# Mutating a nanobody against a Parachlamydiales SprT-like protein

The target is an SprT-like domain-containing protein from Parachlamydiales: MTFGLFHDPLKLIKINRMLDSNYFPYYFVSFVVYHEMLHYVCPTYVDEKGQKHIHSKAFKEKEKQFKHYKMAQQWIKDNQNYLFNSSYSCI

The starting binder is a nanobody (VHH): DVQLQASGGGSVQAGGSLRLSCVASQNLSSYSNVGWYRQVPGSQRERVALILFGIPLYAGSVEGRFTISRDNAKNSIYLQMNNLKPEDSAVYYCRADDYRPYWGQGTQVTVSS

Co-folded model of the target and the binder:
Amino acid sequence: MTFGLFHDPLKLIKINRMLDSNYFPYYFVSFVVYHEMLHYVCPTYVDEKGQKHIHSKAFKEKEKQFKHYKMAQQWIKDNQNYLFNSSYSCI
Amino acid sequence: DVQLQASGGGSVQAGGSLRLSCVASQNLSSYSNVGWYRQVPGSQRERVALILFGIPLYAGSVEGRFTISRDNAKNSIYLQMNNLKPEDSAVYYCRADDYRPYWGQGTQVTVSS
């Protein structure tokens, strides 16, 4: 199960319908969208040593610049039991 | 592709501790859904612990007893298992995702009464 996915060949962001629910606060849903948009801005690459960078240093730096990053992080901690049973791959 | 190598399993008495290790051939900080699963013969693998957006999350049955951690310098994740119970006996697997899941080999944990 995934909350979101970036499909690189089509430059398409897919967001799971489950997020269209009153349970998820807007800043968490926005964070998922922002995370998937970062795959467009900071594309996956393979370096000279053969190491794959899906969530590169640049990706992670921009992720922390999300307007409500700390609120989203805290909400994840506060809702851990629900999210654990529903958790997903974010690509 | 990433290769994952799990180790640290063994036999312990109830109340004991074990630390599982998983070494990756790639930088795990770049991967998602990094975590630990376990399987009892005849059952599906169940999620034990994972790191979601940098935050460790746990199954209710292990919360407070198990701790997942990551050492990016060693391309490794760990599962510290304290106060082990017989129901924790299983084969433990580590996992990491890019656009597909990658699994480590299992390591057996056996907890005696």
């Amino acid at each position: 199960m995934t909350f979101g996915l970036f499909h690189d060949p089509l430059k398409l962001i897919k967001i799971n319908r489950m997020l269209d629910s009153n349970y998820f606060p807007y800043y968490f849903v926005s964070f998922v969208v922002y995370h998937e948009m970062l795959h467009y801005v900071c594309p996956t690459y393979v370096d000279e040593k053969g190491q794959k960078h899906i969530h590169s240093k640049a990706f992670k730096e921009k992720e922390k610049q999300f307007k409500h990053y700390k609120m989203a992080q805290q909400w994840i901690k506060d809702n851990q039991n629900y999210l654990f049973n529903s958790s997903y791959s974010c690509i | 592709d990433v290769q994952l190598q799990a180790s640290g399993g063994g036999s312990v008495q109830a109340g004991g501790s074990l630390r599982l290790s998983c070494v990756a051939s790639q930088n795990l900080s770049s991967y998602s859904n990094v975590g630990w699963y376990r399987q009892v013969p005849g059952s599906q693998r169940e999620r034990v612990a994972l790191i979601l957006f940098g935050i460790p999350l746990y199954a209710g049955s292990v919360e407070g007893r198990f701790t997942i951690s990551r050492d990016n310098a060693k391309n490794s994740i760990y599962l510290q298992m304290n106060n082990l119970k017989p129901e924790d006996s299983a084969v433990y697997y580590c996992r990491a995702d890019d656009y597909r899941p990658y699994w480590g080999q299992g390591t057996q944990v056996t907890v005696s009464s």

Numbering runs sequentially along each chain and follows no antibody scheme. At the start, the binder's CDR1 loop lies along target residues Gly50 to Lys60. CDR2 meets target helices bearing Phe31, His35, Ile76 and Phe84, while CDR3 reaches target Lys52 and Ile91. All structures and outcomes here are computed, and none has been checked by experiment.

Each trial mutates the parent sequence, meaning the best binder so far, and its mutations carry forward only where stated.

Trial 1. Ser29Asp/Asn33Asp/Leu52Ile/Asp98Asn makes predicted binding weaker. Asp29 turns a hydrogen bond with target Lys60 into a salt bridge, but neutral Asn98 gives up the salt bridge to target Lys52. Binder positions 33 and 52 also lose their packing against target Ser89 and Leu83. These losses may together outweigh the new charge pair.

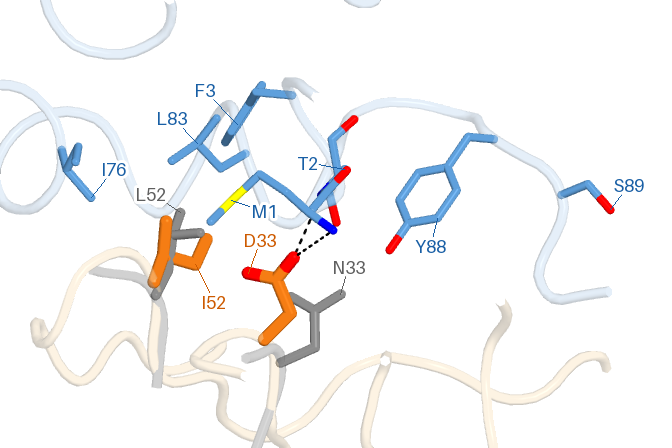
Leu52Ile/Asn33Asp near target Met1, Phe3, Leu83 and Ser89, with old side chains gray, new ones orange and target residues blue. The close-ups each come from a single predicted structure, whose polar contacts are dashed; some don't hold up in repeat predictions, and the text doesn't count them.

Trial 2. With Gln26Gly/Ser30Asn/Leu52Phe/Phe53Ala, computed binding goes down. The larger Phe52 reaches more of the target, including Phe3 and Ile76. However, Ala53 cannot replace the ring that rested against target Phe31, His35 and Ile76, and CDR1 loses hydrogen bonds to the target backbone. Removing that ring is a plausible cost, although this trial does not isolate it.

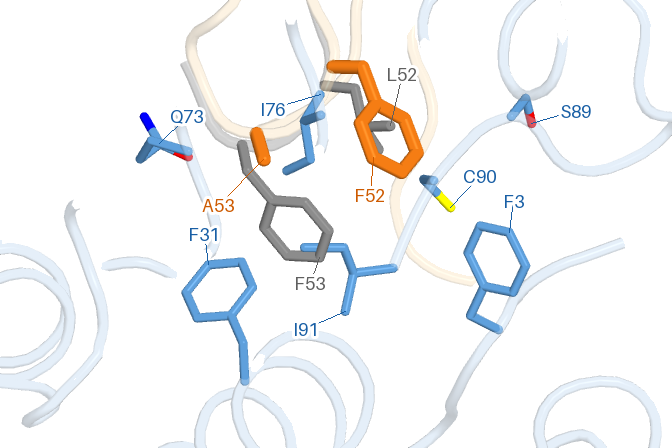
Leu52Phe/Phe53Ala among target Phe3, Phe31, Ile76 and Ile91.

Trial 3. Ser30Leu/Ser32Gly/Leu52Val/Phe53Trp is expected to be a much weaker binder. In the parent sequence, Ser30 hydrogen-bonds to the target backbone, Leu52 touches target Leu83, and Phe53 sits against the target helices. The mutant cannot be placed reliably, so there are no new contacts to show which mutation is responsible.

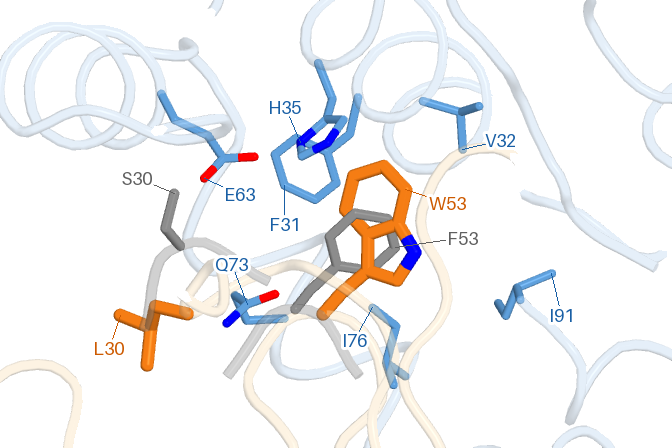
Phe53Trp/Ser30Leu, shown with target Phe31, His35 and Ile76.

Trial 4. Gln26Leu leaves predicted affinity about the same. Leucine lacks the amide that bonded to the backbone of target Gly50 and Lys52, and it only grazes target Gln51. Those contacts therefore seem to contribute little in this parent sequence, perhaps because water can satisfy the same polar groups.

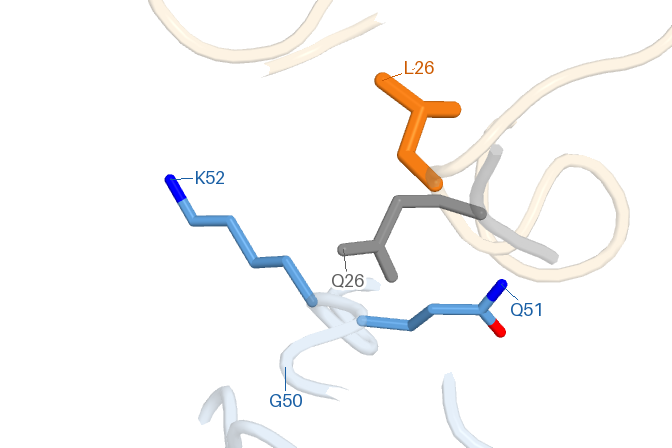
Gln26Leu beside target Gly50, Gln51 and Lys52.

Trial 5. Under Ser30Phe/Ile55Val/Leu57Tyr/Tyr58Trp, predicted affinity decreases sharply. The original residues meet the target around Ile54 and along the helix from Gln73 to Gln80. Three of the replacements add aromatic bulk, which could crowd these surfaces, but the modelled complex is too uncertain to confirm this.

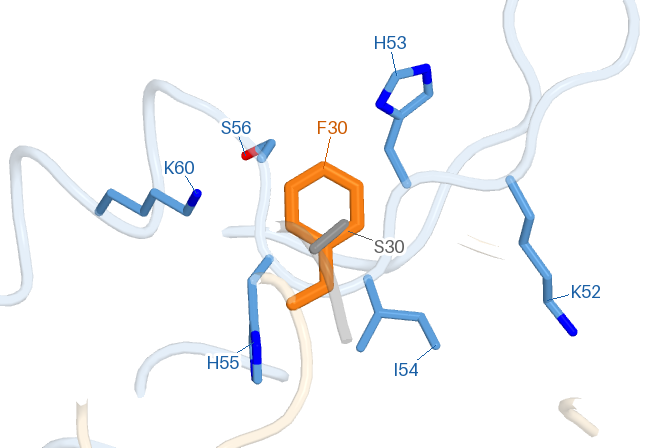
Ser30Phe with target Lys52 to Ser56 and Lys60.

Trial 6. Tyr31Phe/Asn33Ser/Leu52His/Asp98Tyr gives far weaker predicted binding. It removes the charge that paired with target Lys52 and puts a polar ring where leucine met target Leu83. Either could be costly, as could altering the residues that touched target Ile54 and Ser89. No dependable binding arrangement emerges to distinguish these explanations.

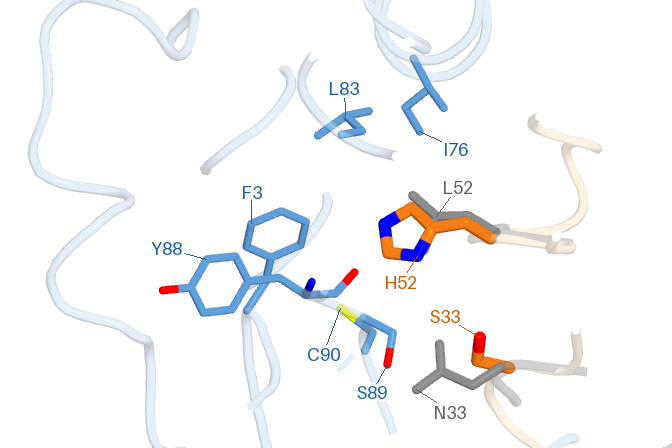
Leu52His/Asn33Ser with target Phe3, Ile76, Leu83 and Ser89.

Trial 7. With Tyr58Val/Ala59Met, computed binding goes up, and both mutations enter the parent sequence. Val58 keeps the hydrogen bond to target Gln80, which comes from the binder's backbone and needs no tyrosine ring. Met59 offers target Phe84 a longer nonpolar side chain than alanine did, possibly improving the fit. Elsewhere some packing is lost, while binder Asn33, Tyr37 and Arg47 gain hydrogen bonds to target Thr2, Ile91 and Ser86, respectively. Neither mutation can be credited alone.

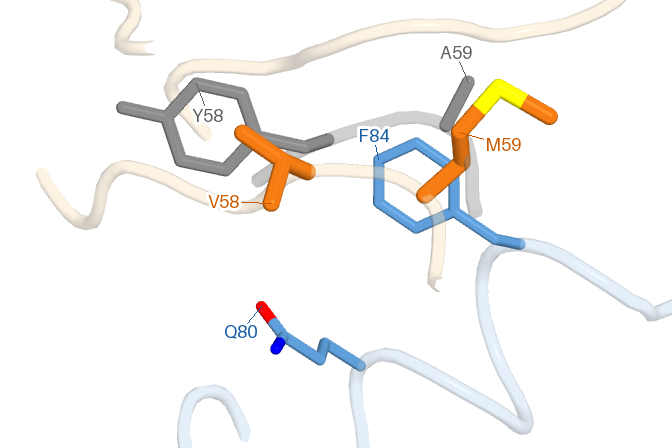
Tyr58Val/Ala59Met beside target Gln80 and Phe84.

Trial 8. Phe53Met decreases predicted affinity. Methionine still touches target Phe31, His35 and Ile76, but exchanges target Phe3 for Cys90, and the new hydrogen bonds from binder Asn33 and Tyr37 disappear. A flat, rigid ring probably suits this largely aromatic pocket better than a flexible chain does.

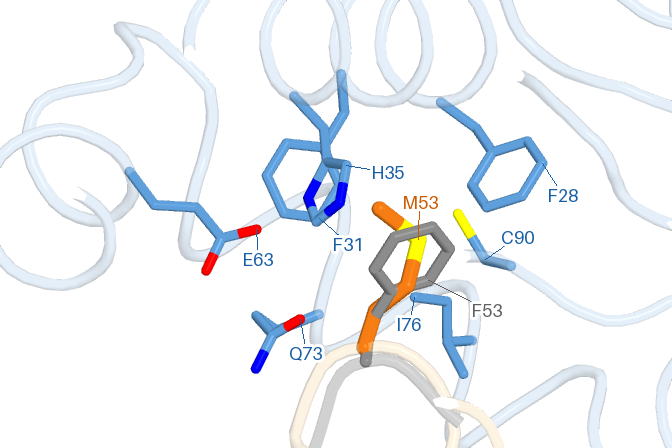
Phe53Met among target Phe31, His35, Ile76 and Cys90.

Trial 9. Phe53Tyr increases predicted affinity and is carried forward. Tyrosine preserves the ring's contacts with target Phe3, Phe31, His35 and Ile76, and its backbone forms a hydrogen bond to target Gln73. The added hydroxyl has no evident partner, so the contacts explain the gain only in part.

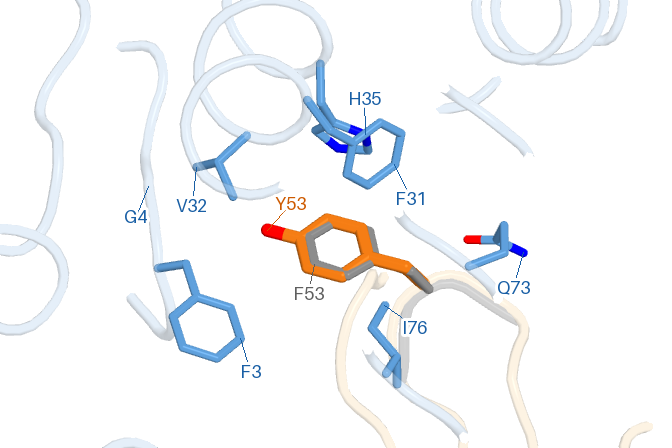
Phe53Tyr among target Phe3, Phe31, His35, Gln73 and Ile76.

Trial 10. After Ser29Gln, computed binding is essentially unchanged. The binder's backbone still bonds to target His55, and the longer side chain adds a hydrogen bond to target Lys60. The cost of ordering two flexible side chains may cancel what that bond provides.

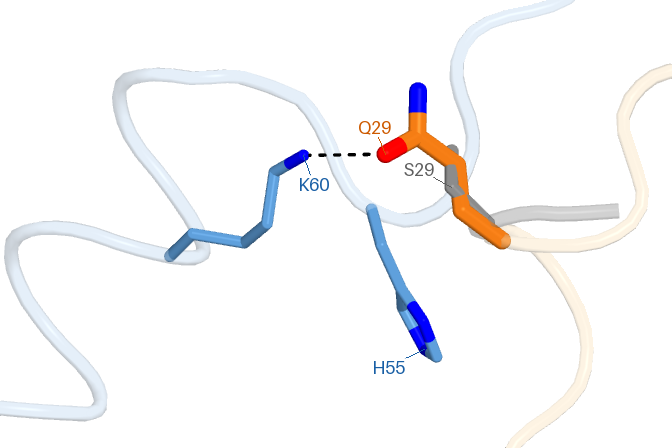
Ser29Gln near target His55 and Lys60.

Trial 11. Ser29Gly/Pro56Phe is expected to be a weaker binder. Gly29 loses the backbone hydrogen bond to target His55, and Phe56 finds no consistent partner where proline brushed target Gln80. The binder shifts, losing hydrogen bonds to target Thr2, His35 and Ile54 despite some new packing. Adding glycine and removing proline both loosen a backbone, which may underlie the movement.

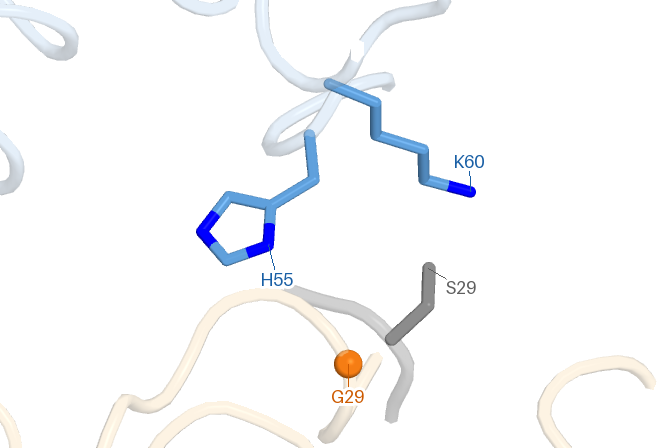
Ser29Gly near target His55 and Lys60.

Trial 12. With Ser32Thr/Tyr53His, predicted binding is much weaker. Thr32 rests against target His55 in place of serine's hydrogen bond to target His35. His53 keeps most of tyrosine's contacts but no longer reaches target Phe3. A smaller, more polar ring may fill the pocket poorly, though the two effects cannot be separated.

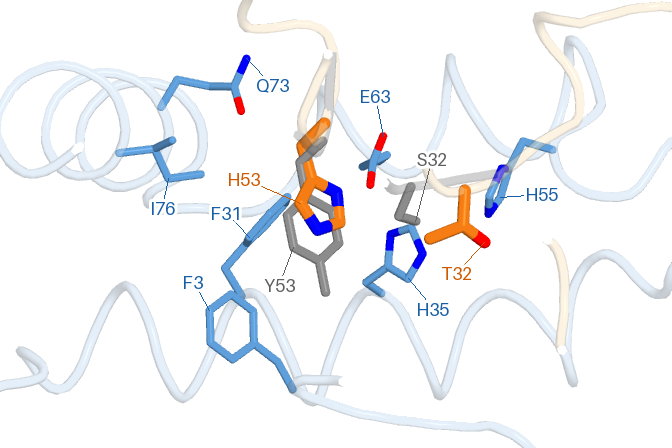
Tyr53His/Ser32Thr with target Phe3, Phe31, His35 and His55.

Trial 13. Asp98Asn has no appreciable effect on predicted affinity. In this parent sequence, residue 98 meets target Met1 through a hydrogen bond between backbones, which asparagine retains. The charge appears dispensable here, even though it formed a salt bridge in the starting complex.

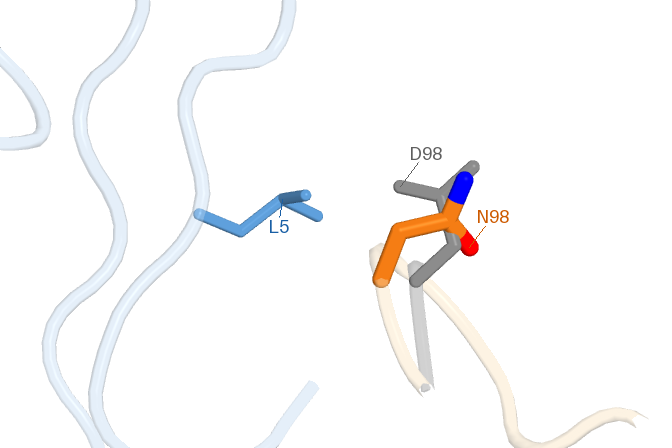
Asp98Asn near target Leu5.

Trial 14. Tyr53Thr sends computed binding far down. Threonine adds a side-chain hydrogen bond to target Gln73 and still touches target Phe31, but loses target Phe3, His35 and Ile76. Binder Ser32 and Asn33 also lose hydrogen bonds. This single mutation suggests that filling the pocket matters more than adding a polar contact.

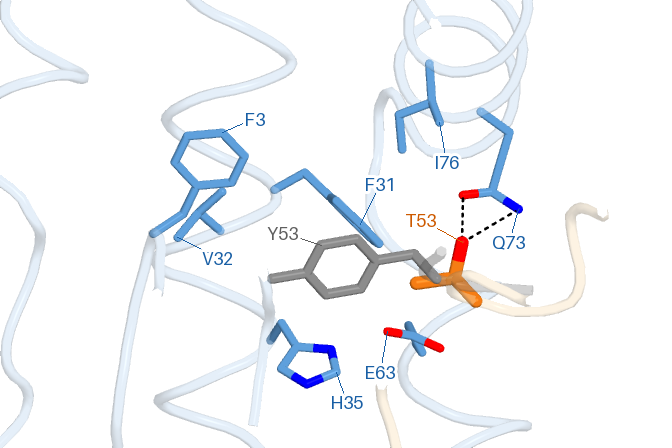
Tyr53Thr among target Phe3, Phe31, His35, Gln73 and Ile76.

Trial 15. Asn27Ser/Ser29Glu/Ser30Leu/Ile55Val is expected to be a stronger binder and becomes the parent sequence. Glu29 forms a salt bridge with target Lys60 and a hydrogen bond with target Ser56. Leu30 trades serine's bond to the target backbone for broader packing across target Ile54, Ser56 and Phe59. Ser27 remains marginal, and Val55 keeps isoleucine's partners. Positions 29 and 30 thus look the likeliest contributors, without being isolated. Ser30Leu and Ile55Val also appear in trials 3 and 5, so a poor combination need not rule out its members.

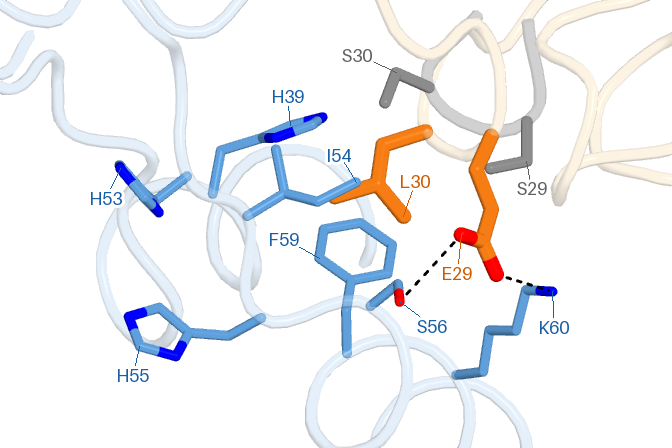
Ser30Leu/Ser29Glu beside target Ile54, Ser56, Phe59 and Lys60.

Trial 16. Leu30Tyr makes predicted binding weaker. Tyrosine retains only target Ile54 of leucine's partners, and the binder's neighboring Glu29 loses its packing against target Ser56 and Lys60. This patch seems to accommodate a compact, branched side chain more readily than a long, rigid aromatic one.

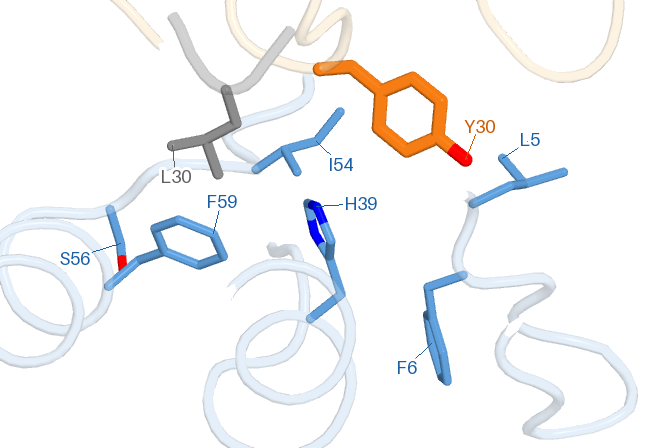
Leu30Tyr with target His39, Ile54, Ser56 and Phe59.

Trial 17. With Leu30Ser/Tyr53Leu, predicted affinity decreases greatly. Ser30 recovers hydrogen bonds to the target backbone but gives up leucine's packing, while Leu53 loses target Phe3. The binder moves, and its Glu29 parts from target Ser56. Shrinking both side chains probably loosens two anchoring points at once.

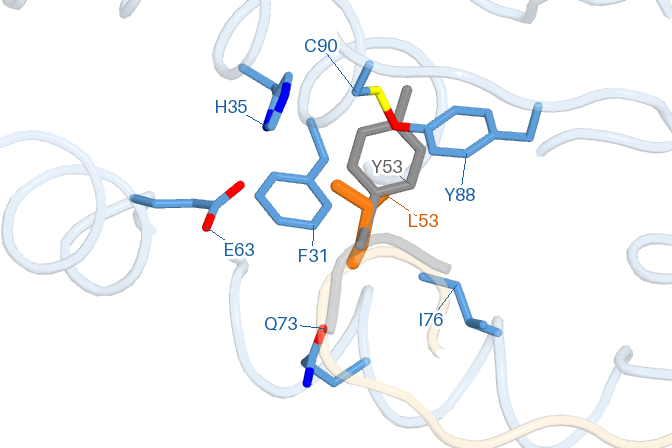
Tyr53Leu among target Phe31, His35 and Ile76.

Trial 18. For Leu30Met/Arg95Ile, computed binding goes down steeply. Met30 keeps leucine's partners and adds target His39, while Ile95 loses only arginine's faint contact with target Ser89 to Ile91, so the direct contacts explain little. Elsewhere, hydrogen bonds to target Thr2, Lys52 and Ser56 vanish, and binder Asp98 lies close to the similarly charged target Glu36. Arg95 may help position CDR3 or offset its negative charge, but it is not tested alone.

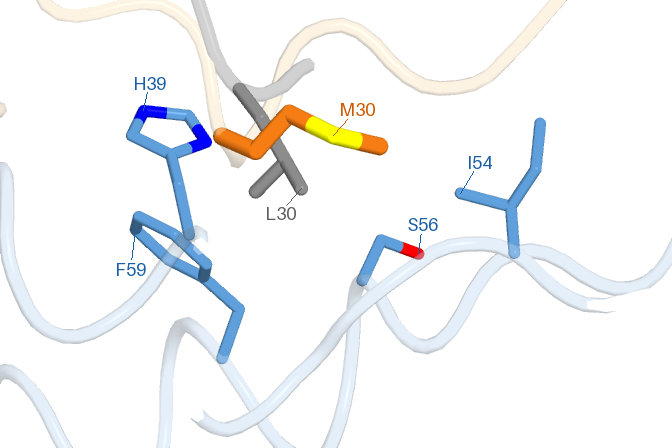
Leu30Met with target His39, Ile54, Ser56 and Phe59.

The best design is that of trial 15, whose predicted binding is far stronger than the starting nanobody's. It carries Asn27Ser/Ser29Glu/Ser30Leu/Phe53Tyr/Ile55Val/Tyr58Val/Ala59Met.

Its sequence is: DVQLQASGGGSVQAGGSLRLSCVASQSLELYSNVGWYRQVPGSQRERVALILYGVPLVMGSVEGRFTISRDNAKNSIYLQMNNLKPEDSAVYYCRADDYRPYWGQGTQVTVSS

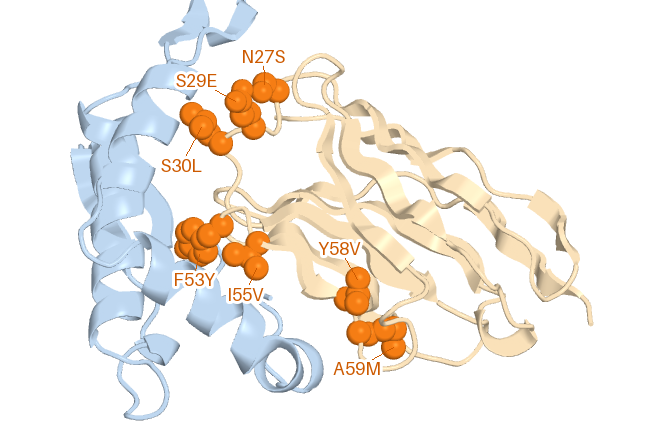
The whole final complex, with the target pale blue, the binder pale orange and side chains that differ from the start as orange spheres.

Against this target, the predictions most clearly favor a six-membered aromatic ring at binder position 53, set among target Phe3, Phe31, His35 and Ile76. Tyrosine does best, followed by phenylalanine. In CDR1 they favor leucine at position 30, against target Ile54 and Phe59, accompanied by glutamate at 29 facing target Lys60, although the glutamate's separate contribution is unknown.

The rest of the favored interface combines nonpolar packing with hydrogen bonds. Binder Leu50, Leu52, Val55, Leu57 and Met59 cover the helical surface around target Ile76 and Phe84. Binder Tyr37 and Arg47 bond to the backbone near the target's C-terminus, while binder Asn33 and Asp97 to Tyr99 hold the target's N-terminus. Binder positions 26 and 98 each tolerate the single mutation tried.

The predictions argue against small or flexible side chains at binder position 53 and against tyrosine at 30. More tentatively, since the evidence comes from combined mutations, they discourage loosening the loops at Ser29 and Pro56 or replacing binder Ser32 or Arg95. Overall, they favor keeping the sites at positions 30 and 53 well filled over trading that packing for extra hydrogen bonds.